# Fitting a helical minibinder to an ACT domain

The site on this ACT domain-containing protein, from unclassified candidate division KSB1, posed a problem of mixed chemistry. Its strands, loops and helices placed nonpolar side chains beside charged groups and exposed backbone, and any polar group that a binder covers must give up some of its water.

Target sequence: MEKVQELFVILEDKPRALGELMKILSNNDVKILSIGVFVDSAKLIVNEPEETKKLLLSHNYAVEIRDVLKVQIDNSPKELAYITERIGHVGINISHAYGTTNARTNQLTLILDVADVKTALSLFS

Starting minibinder, 82 residues: SLREAQMAMLEAQRALRDLEAEVNRNRGMTDKELEKIMSKAEDIKNDFVKKHPGYPSVVKRFKRSVKREKRNIKDSYEILKQ

Predicted starting complex, target first:
Amino acid sequence: MEKVQELFVILEDKPRALGELMKILSNNDVKILSIGVFVDSAKLIVNEPEETKKLLLSHNYAVEIRDVLKVQIDNSPKELAYITERIGHVGINISHAYGTTNARTNQLTLILDVADVKTALSLFS
Amino acid sequence: SLREAQMAMLEAQRALRDLEAEVNRNRGMTDKELEKIMSKAEDIKNDFVKKHPGYPSVVKRFKRSVKREKRNIKDSYEILKQ
């Protein structure tokens, strides 16, 4: 479990918004490690967050870098339940969660959006 | 411009999340301290609405953020108070 940087990108609620963003990232060889898309925003874990923020600002996007919680565990409901229950027990809200699985390793990688990543991490140190 | 209003919204949302983080860190927070936190959140909302009258979709989105954040703050306070 670790703190990672997330790009939070404001998107217009229009059909082409995500595709235009993805084209810019692709044309500039930005490696997307994780992505979560909501109605009017994209949340991205990328290899070079500060550089990518500068790129998107230059293309007139509203974007900021946020600290988020990255959890990498066995794809086991018990482990995820334990982590989320401990976070909730101390009153920390998880606003969004997104992630992916790796079938080869049976690993689950989740990005958890919480207001205080430092406090959440201290529960598991 | 729309972009400037959106960037201002991101900055204001960060300020709201910082208030929630403050509550998360303070197990001994008093009712008076919570009232101050809630007042700060309301001030952030009112200042944003006042500064961006020409951007109703951004204002509407931000008002939803404030409502959600105030709920999160109250819920966190109630759990930590126990």

All structures and binding effects here were predicted by computation, and none was measured. Each design was made from the best design so far and compared with it. Residues belong to the binder unless identified as the target's.

## L2→I, L10→F, R27→Y and I79→L

Of the starting design and this variant, the better predicted binder was by far the starting design. F10 touched the same residues as L10, target F8, I10, A62, V63 and E64, while residue 79 shifted from target V90 and G91 to H89. Positions 2 and 27 lost only glancing contacts. No single change could be blamed.

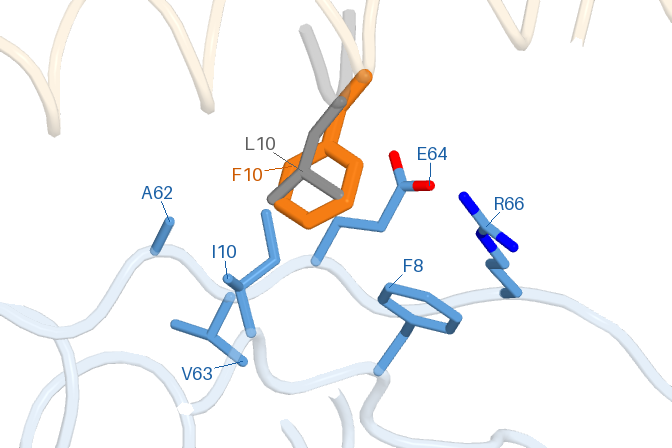
L10→F beside target F8, I10 and A62 to E64, with the old side chain gray, the new one orange and target residues blue. These views use one predicted model apiece and draw its polar contacts as dashes; the text goes by what most predictions agree on, which may be fewer bonds.

## L2→A, L10→M, R17→E and N24→R

These changes sharply lowered predicted affinity. Glutamate might have relieved repulsion between R17 and target R66, but the variant could not be placed reliably on the target, leaving no contacts to interpret.

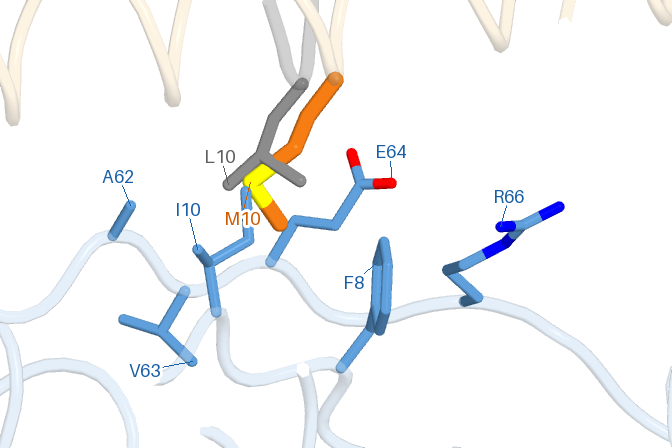
L10→M beside target F8, I10 and A62 to E64.

## R14→K

R14→K left the modelled interaction about where it was. Lysine lost the salt bridge to target E64, while E20 and the backbone of N72 gained hydrogen bonds to target N93. The bridge may have been dispensable, or its loss offset.

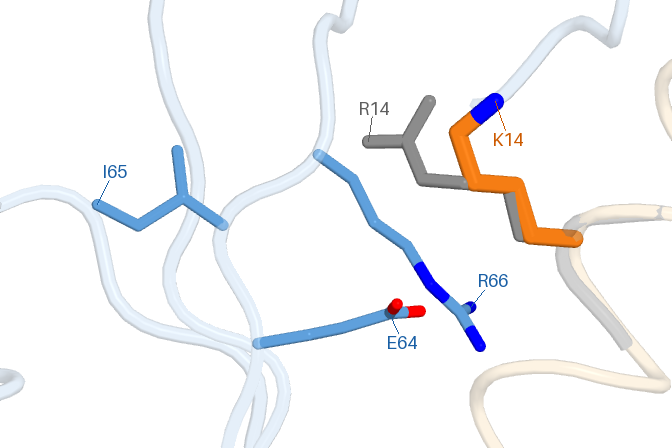
R14→K near target E64, I65 and R66.

## I79→L

Evaluated alone, I79→L hurt predicted binding. On helix 3, isoleucine had rested against target V90 and G91, whereas leucine kept only G91. New hydrogen bonds elsewhere did not compensate, suggesting that side-chain shape mattered even at equal size.

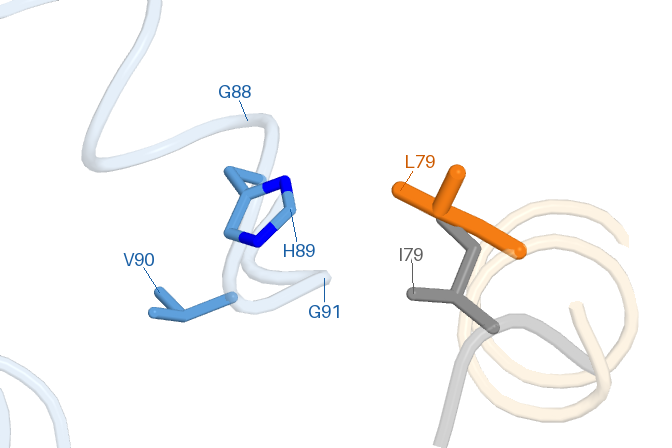
I79→L beside target G88 to G91.

## A21→L, R61→Y, I79→Y and L80→G

In this variant, the computed interaction was greatly weakened. Y61 stayed against target D40 but lacked arginine's salt bridge and hydrogen bond to its backbone. L21 still met target D116, and G80 gave up a marginal contact. Y79 covered target H89 to G91, while S76 lost its hydrogen bond to target G91. The polar losses were plausible causes, though neither was isolated.

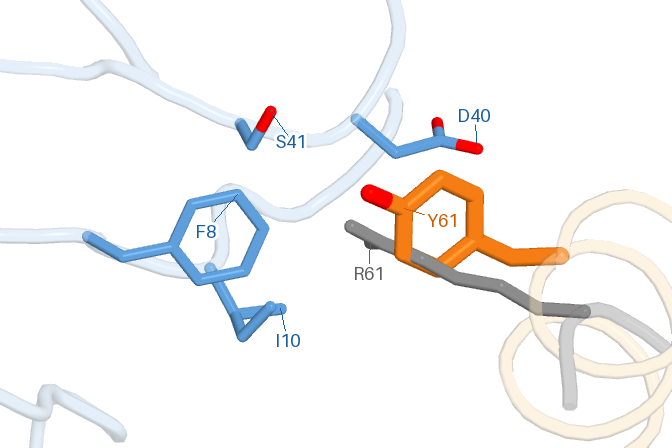
R61→Y near target D40 and S41.

## R3→Q

Between the starting design and R3→Q, the variant was the better predicted binder. Near the beginning of helix 1, arginine had simply leaned on target N60. Glutamine touched target N60 and Y61 and hydrogen-bonded to the backbone of target L57 and Y61. Its shorter, neutral side chain apparently placed an amide where those backbone groups could use it. Q3 was carried forward.

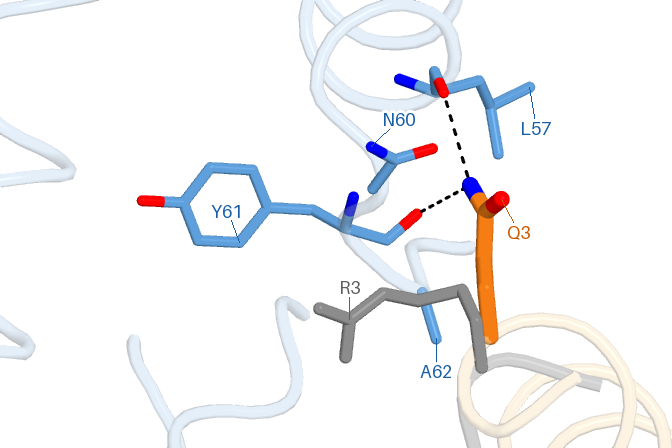
R3→Q among target L57, N60, Y61 and A62.

## S76→A

Relative to the new best design so far, S76→A neither raised nor lowered expected affinity appreciably. Alanine replaced a hydrogen bond to the backbone of target G91 with simple packing, so that bond seemed optional. Serine stayed.

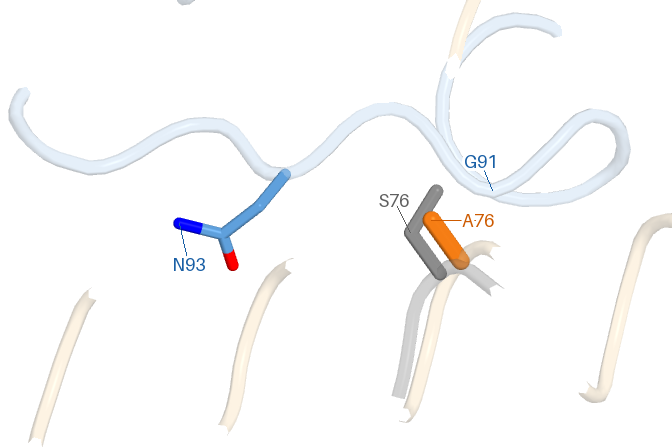
S76→A near target G91 and N93.

## Q13→R, R17→M, N24→S and R61→Y

This combination severely weakened the modelled interaction. R13 reached target F8 but brought positive charge near target R66, and Y61 again forfeited the salt bridge to target D40. Either could have outweighed M17's packing against target A115 and S24's hydrogen bond to target D116.

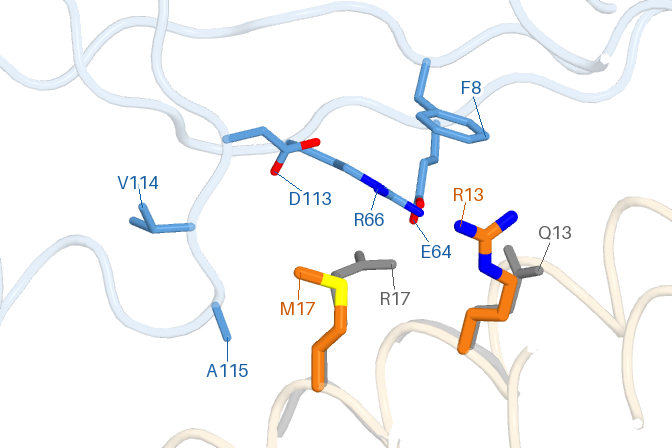
R17→M and Q13→R near target F8, R66 and A115.

## L10→G

On evaluation, L10→G badly hurt predicted binding. Leucine had spanned target strand residues F8, I10, A62, V63 and E64, while glycine only grazed target I10 and E64. Removing the side chain probably sacrificed central nonpolar burial, and glycine may also have loosened helix 1.

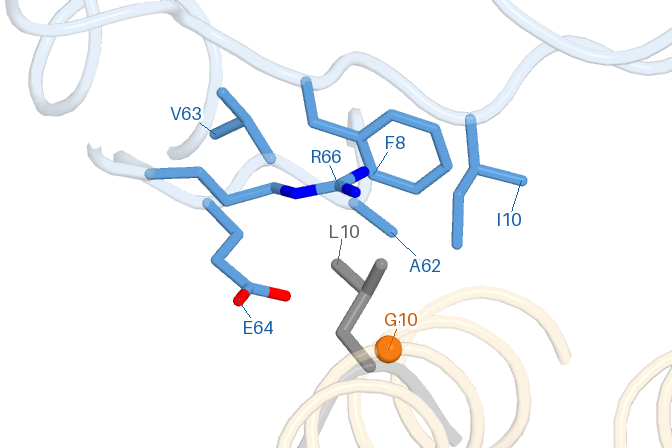
L10→G over target F8, I10 and A62 to E64.

## R14→Y

In the R14→Y variant, the computed interaction was weakened. Arginine had by now added a hydrogen bond to the backbone of target I65 to its salt bridge with target E64, and tyrosine made no lasting contact. Since lysine had earlier shed the bridge harmlessly, the extra bond or the positive charge may have explained the difference.

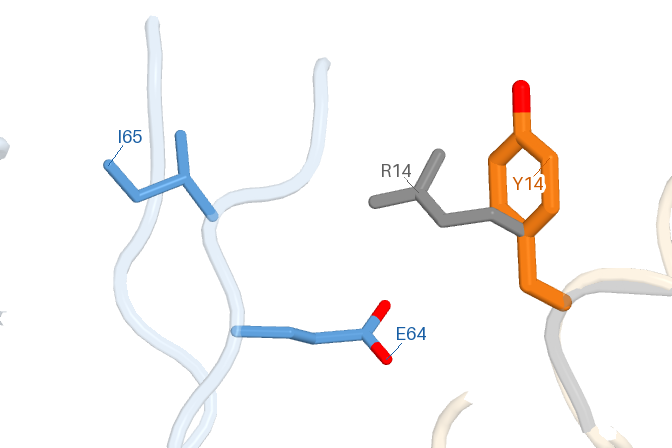
R14→Y near target E64 and I65.

## Q13→D

Neither the Q13→D variant nor the best design so far stood out as the better predicted binder. Aspartate turned a faint contact with target R66 into a salt bridge, whose attraction perhaps only repaid the cost of displacing water. The change was not kept.

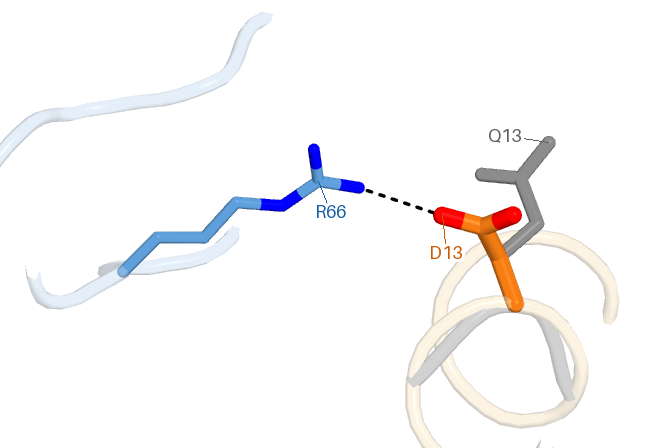
Q13→D beside target R66.

## R25→S

With R25→S, expected affinity was essentially unchanged. Serine gave up packing and a salt bridge with target D116, although N24 now met that residue. This charge pair, late in helix 1, appeared expendable, but R25 remained.

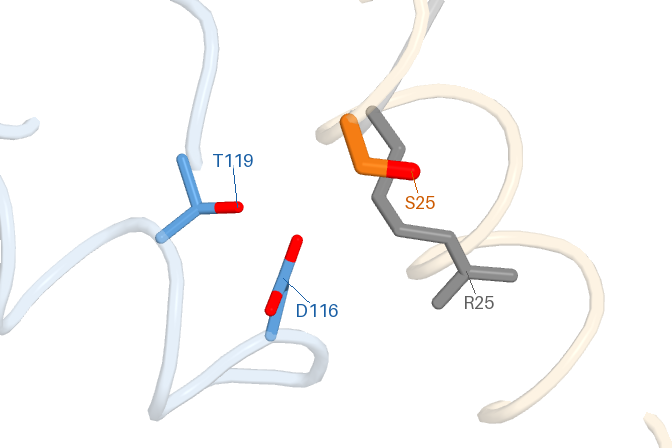
R25→S near target D116 and T119.

## S57→D

S57→D made little difference to the modelled interaction. Neither side chain at this helix 3 position engaged the target steadily, and serine was retained.

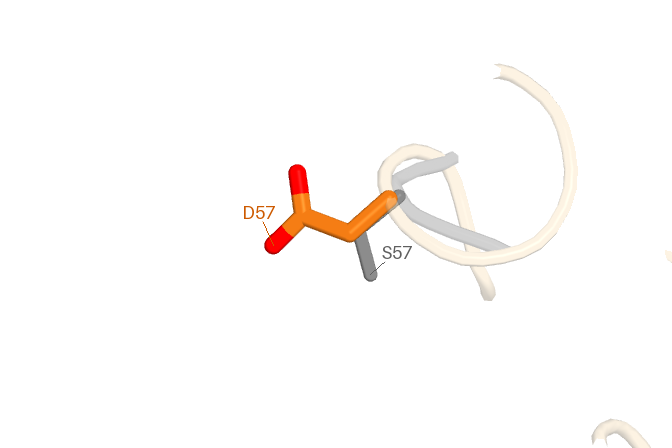
S57→D, with no target residue near enough to draw.

## M9→F, Q13→D, D43→K and R71→K

Assessed together, these changes helped predicted binding, and all four were carried forward. F9 lay against target I10 as methionine had, D13 paired with target R66, and K43 and K71 made no steady target contact. Elsewhere, the L10 backbone gained a hydrogen bond to target R66, and R64 a salt bridge to target D40. Q13→D had been neutral alone, so the gain presumably needed another change or the combination.

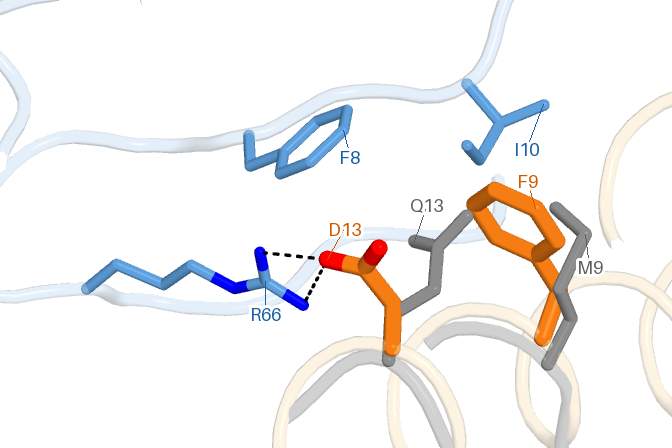
M9→F and Q13→D beside target F8, I10 and R66.

## F9→A

After F9→A, the computed interaction was weaker. Alanine no longer reached target I10, and target R66 lost its bonds to D13 and the L10 backbone. A bulky nonpolar residue seemed to support both packing and nearby polar contacts, though this did not establish phenylalanine's superiority to methionine.

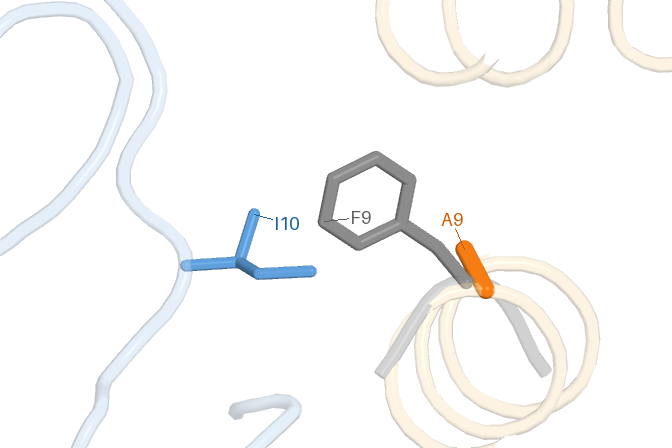
F9→A beside target I10.

## L10→I, R17→F, N24→Q and R25→F

Against this variant, the best design so far was much the better predicted binder. Isoleucine kept leucine's packing partners, Q24 added contact with target D116, and F25 lost it. R17, despite lying near target R66, had formed a salt bridge with target D113 and hydrogen bonds to target S95 and the V114 backbone. F17 offered only packing, a plausible but unisolated cause of the decline.

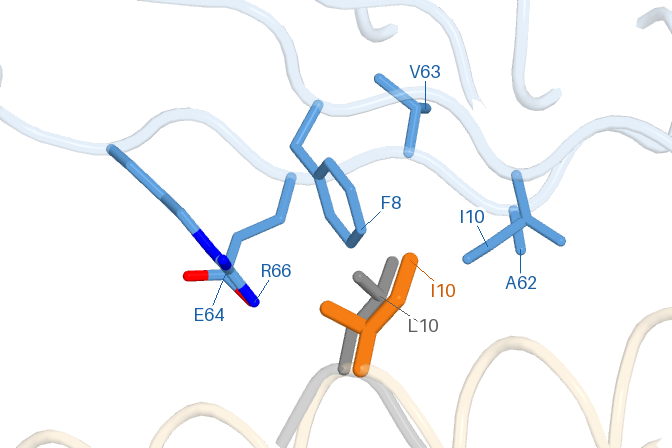
Binder L10→I beside target F8, I10 and A62 to E64.

## Q3→N, R17→A, E20→D and I79→V

These changes greatly lowered expected affinity. Each shortened a side chain. N3 bonded to the backbone of target N60 instead of L57 and Y61, A17 lost arginine's polar network, D20 lost the hydrogen bond to target N93, and V79 missed target V90. Insufficient reach was a likely theme, but the individual costs were unresolved.

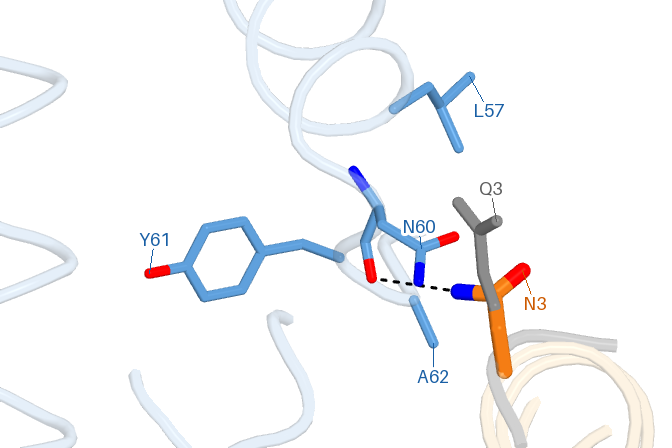
Q3→N among target L57, N60, Y61 and A62.

## D13→W, R17→F, A21→I and N24→K

This set weakened the modelled interaction drastically. It removed the charged partners of target R66 and D113 and enlarged side chains that had faced target I92, A115 and D116. No dependable binding arrangement emerged, so the cause remained uncertain.

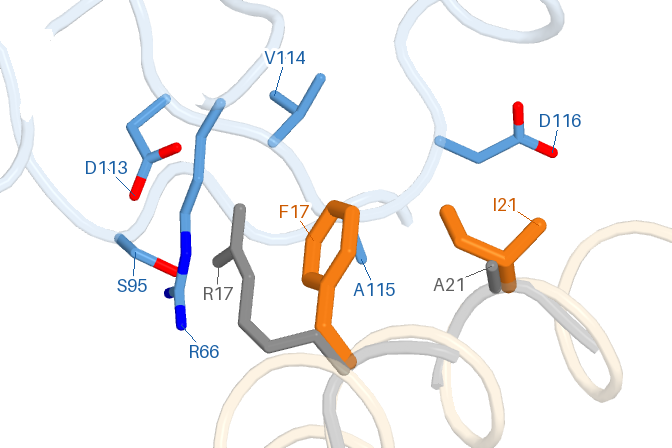
R17→F and A21→I, overlaid on the earlier design's pose, near target R66, S95 and D113 to D116.

## S76→N

When evaluated, S76→N hurt predicted binding. Asparagine preserved the hydrogen bond to the backbone of target G91, but I79 lost contact with target V90, and A21 with target A115. Given that alanine had been tolerated, the larger side chain may have nudged the binder out of position.

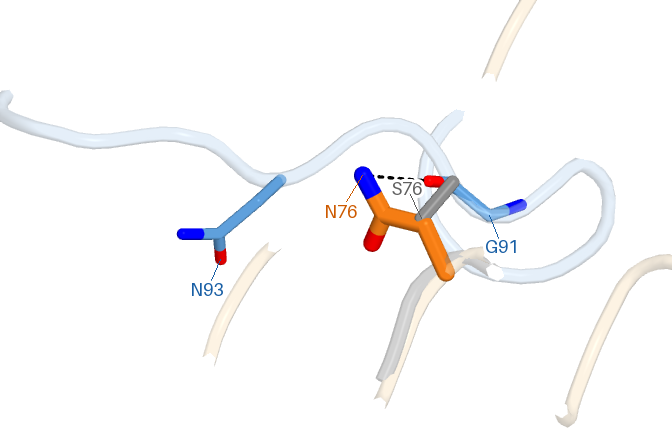
S76→N near target G91 and N93.

## What the target asked of a binder

The best design overall carried R3→Q, M9→F, Q13→D, D43→K and R71→K. It was predicted to bind far better than the starting design, through a confidently modelled interface.

Final sequence: SLQEAQMAFLEADRALRDLEAEVNRNRGMTDKELEKIMSKAEKIKNDFVKKHPGYPSVVKRFKRSVKREKKNIKDSYEILKQ

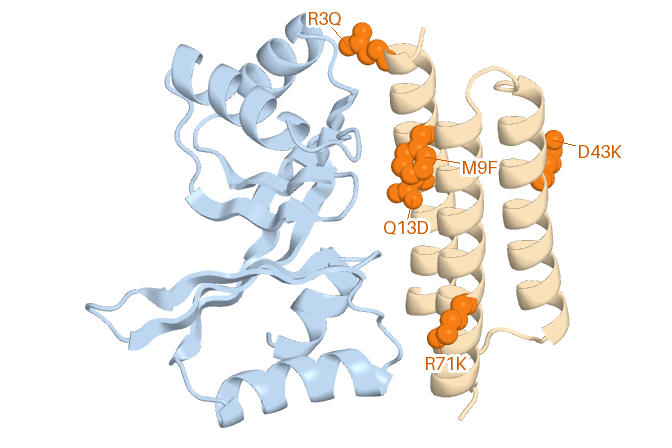
The final complex, with the target pale blue, the binder pale orange and side chains differing from the start as orange spheres.

The predictions favored a nonpolar center on helix 1, with L10 across the target's strands and a bulky residue 9 against target I10. Around it they favored glutamine at position 3, bonding to the target backbone, and a positive side chain at 14. On helix 3, they preferred isoleucine at 79 against target V90 and G91, with a small residue at 76.

R17 facing target D113 and R61 facing target D40 also looked worth preserving, although both were only ever replaced alongside other changes. Salt bridges did not guarantee a predicted benefit, since adding one at 13 or removing one at 25 did little alone. The predictions argued against stripping the side chains at 9 or 10, placing tyrosine at 14, enlarging residue 76, or treating leucine as a substitute for isoleucine at 79.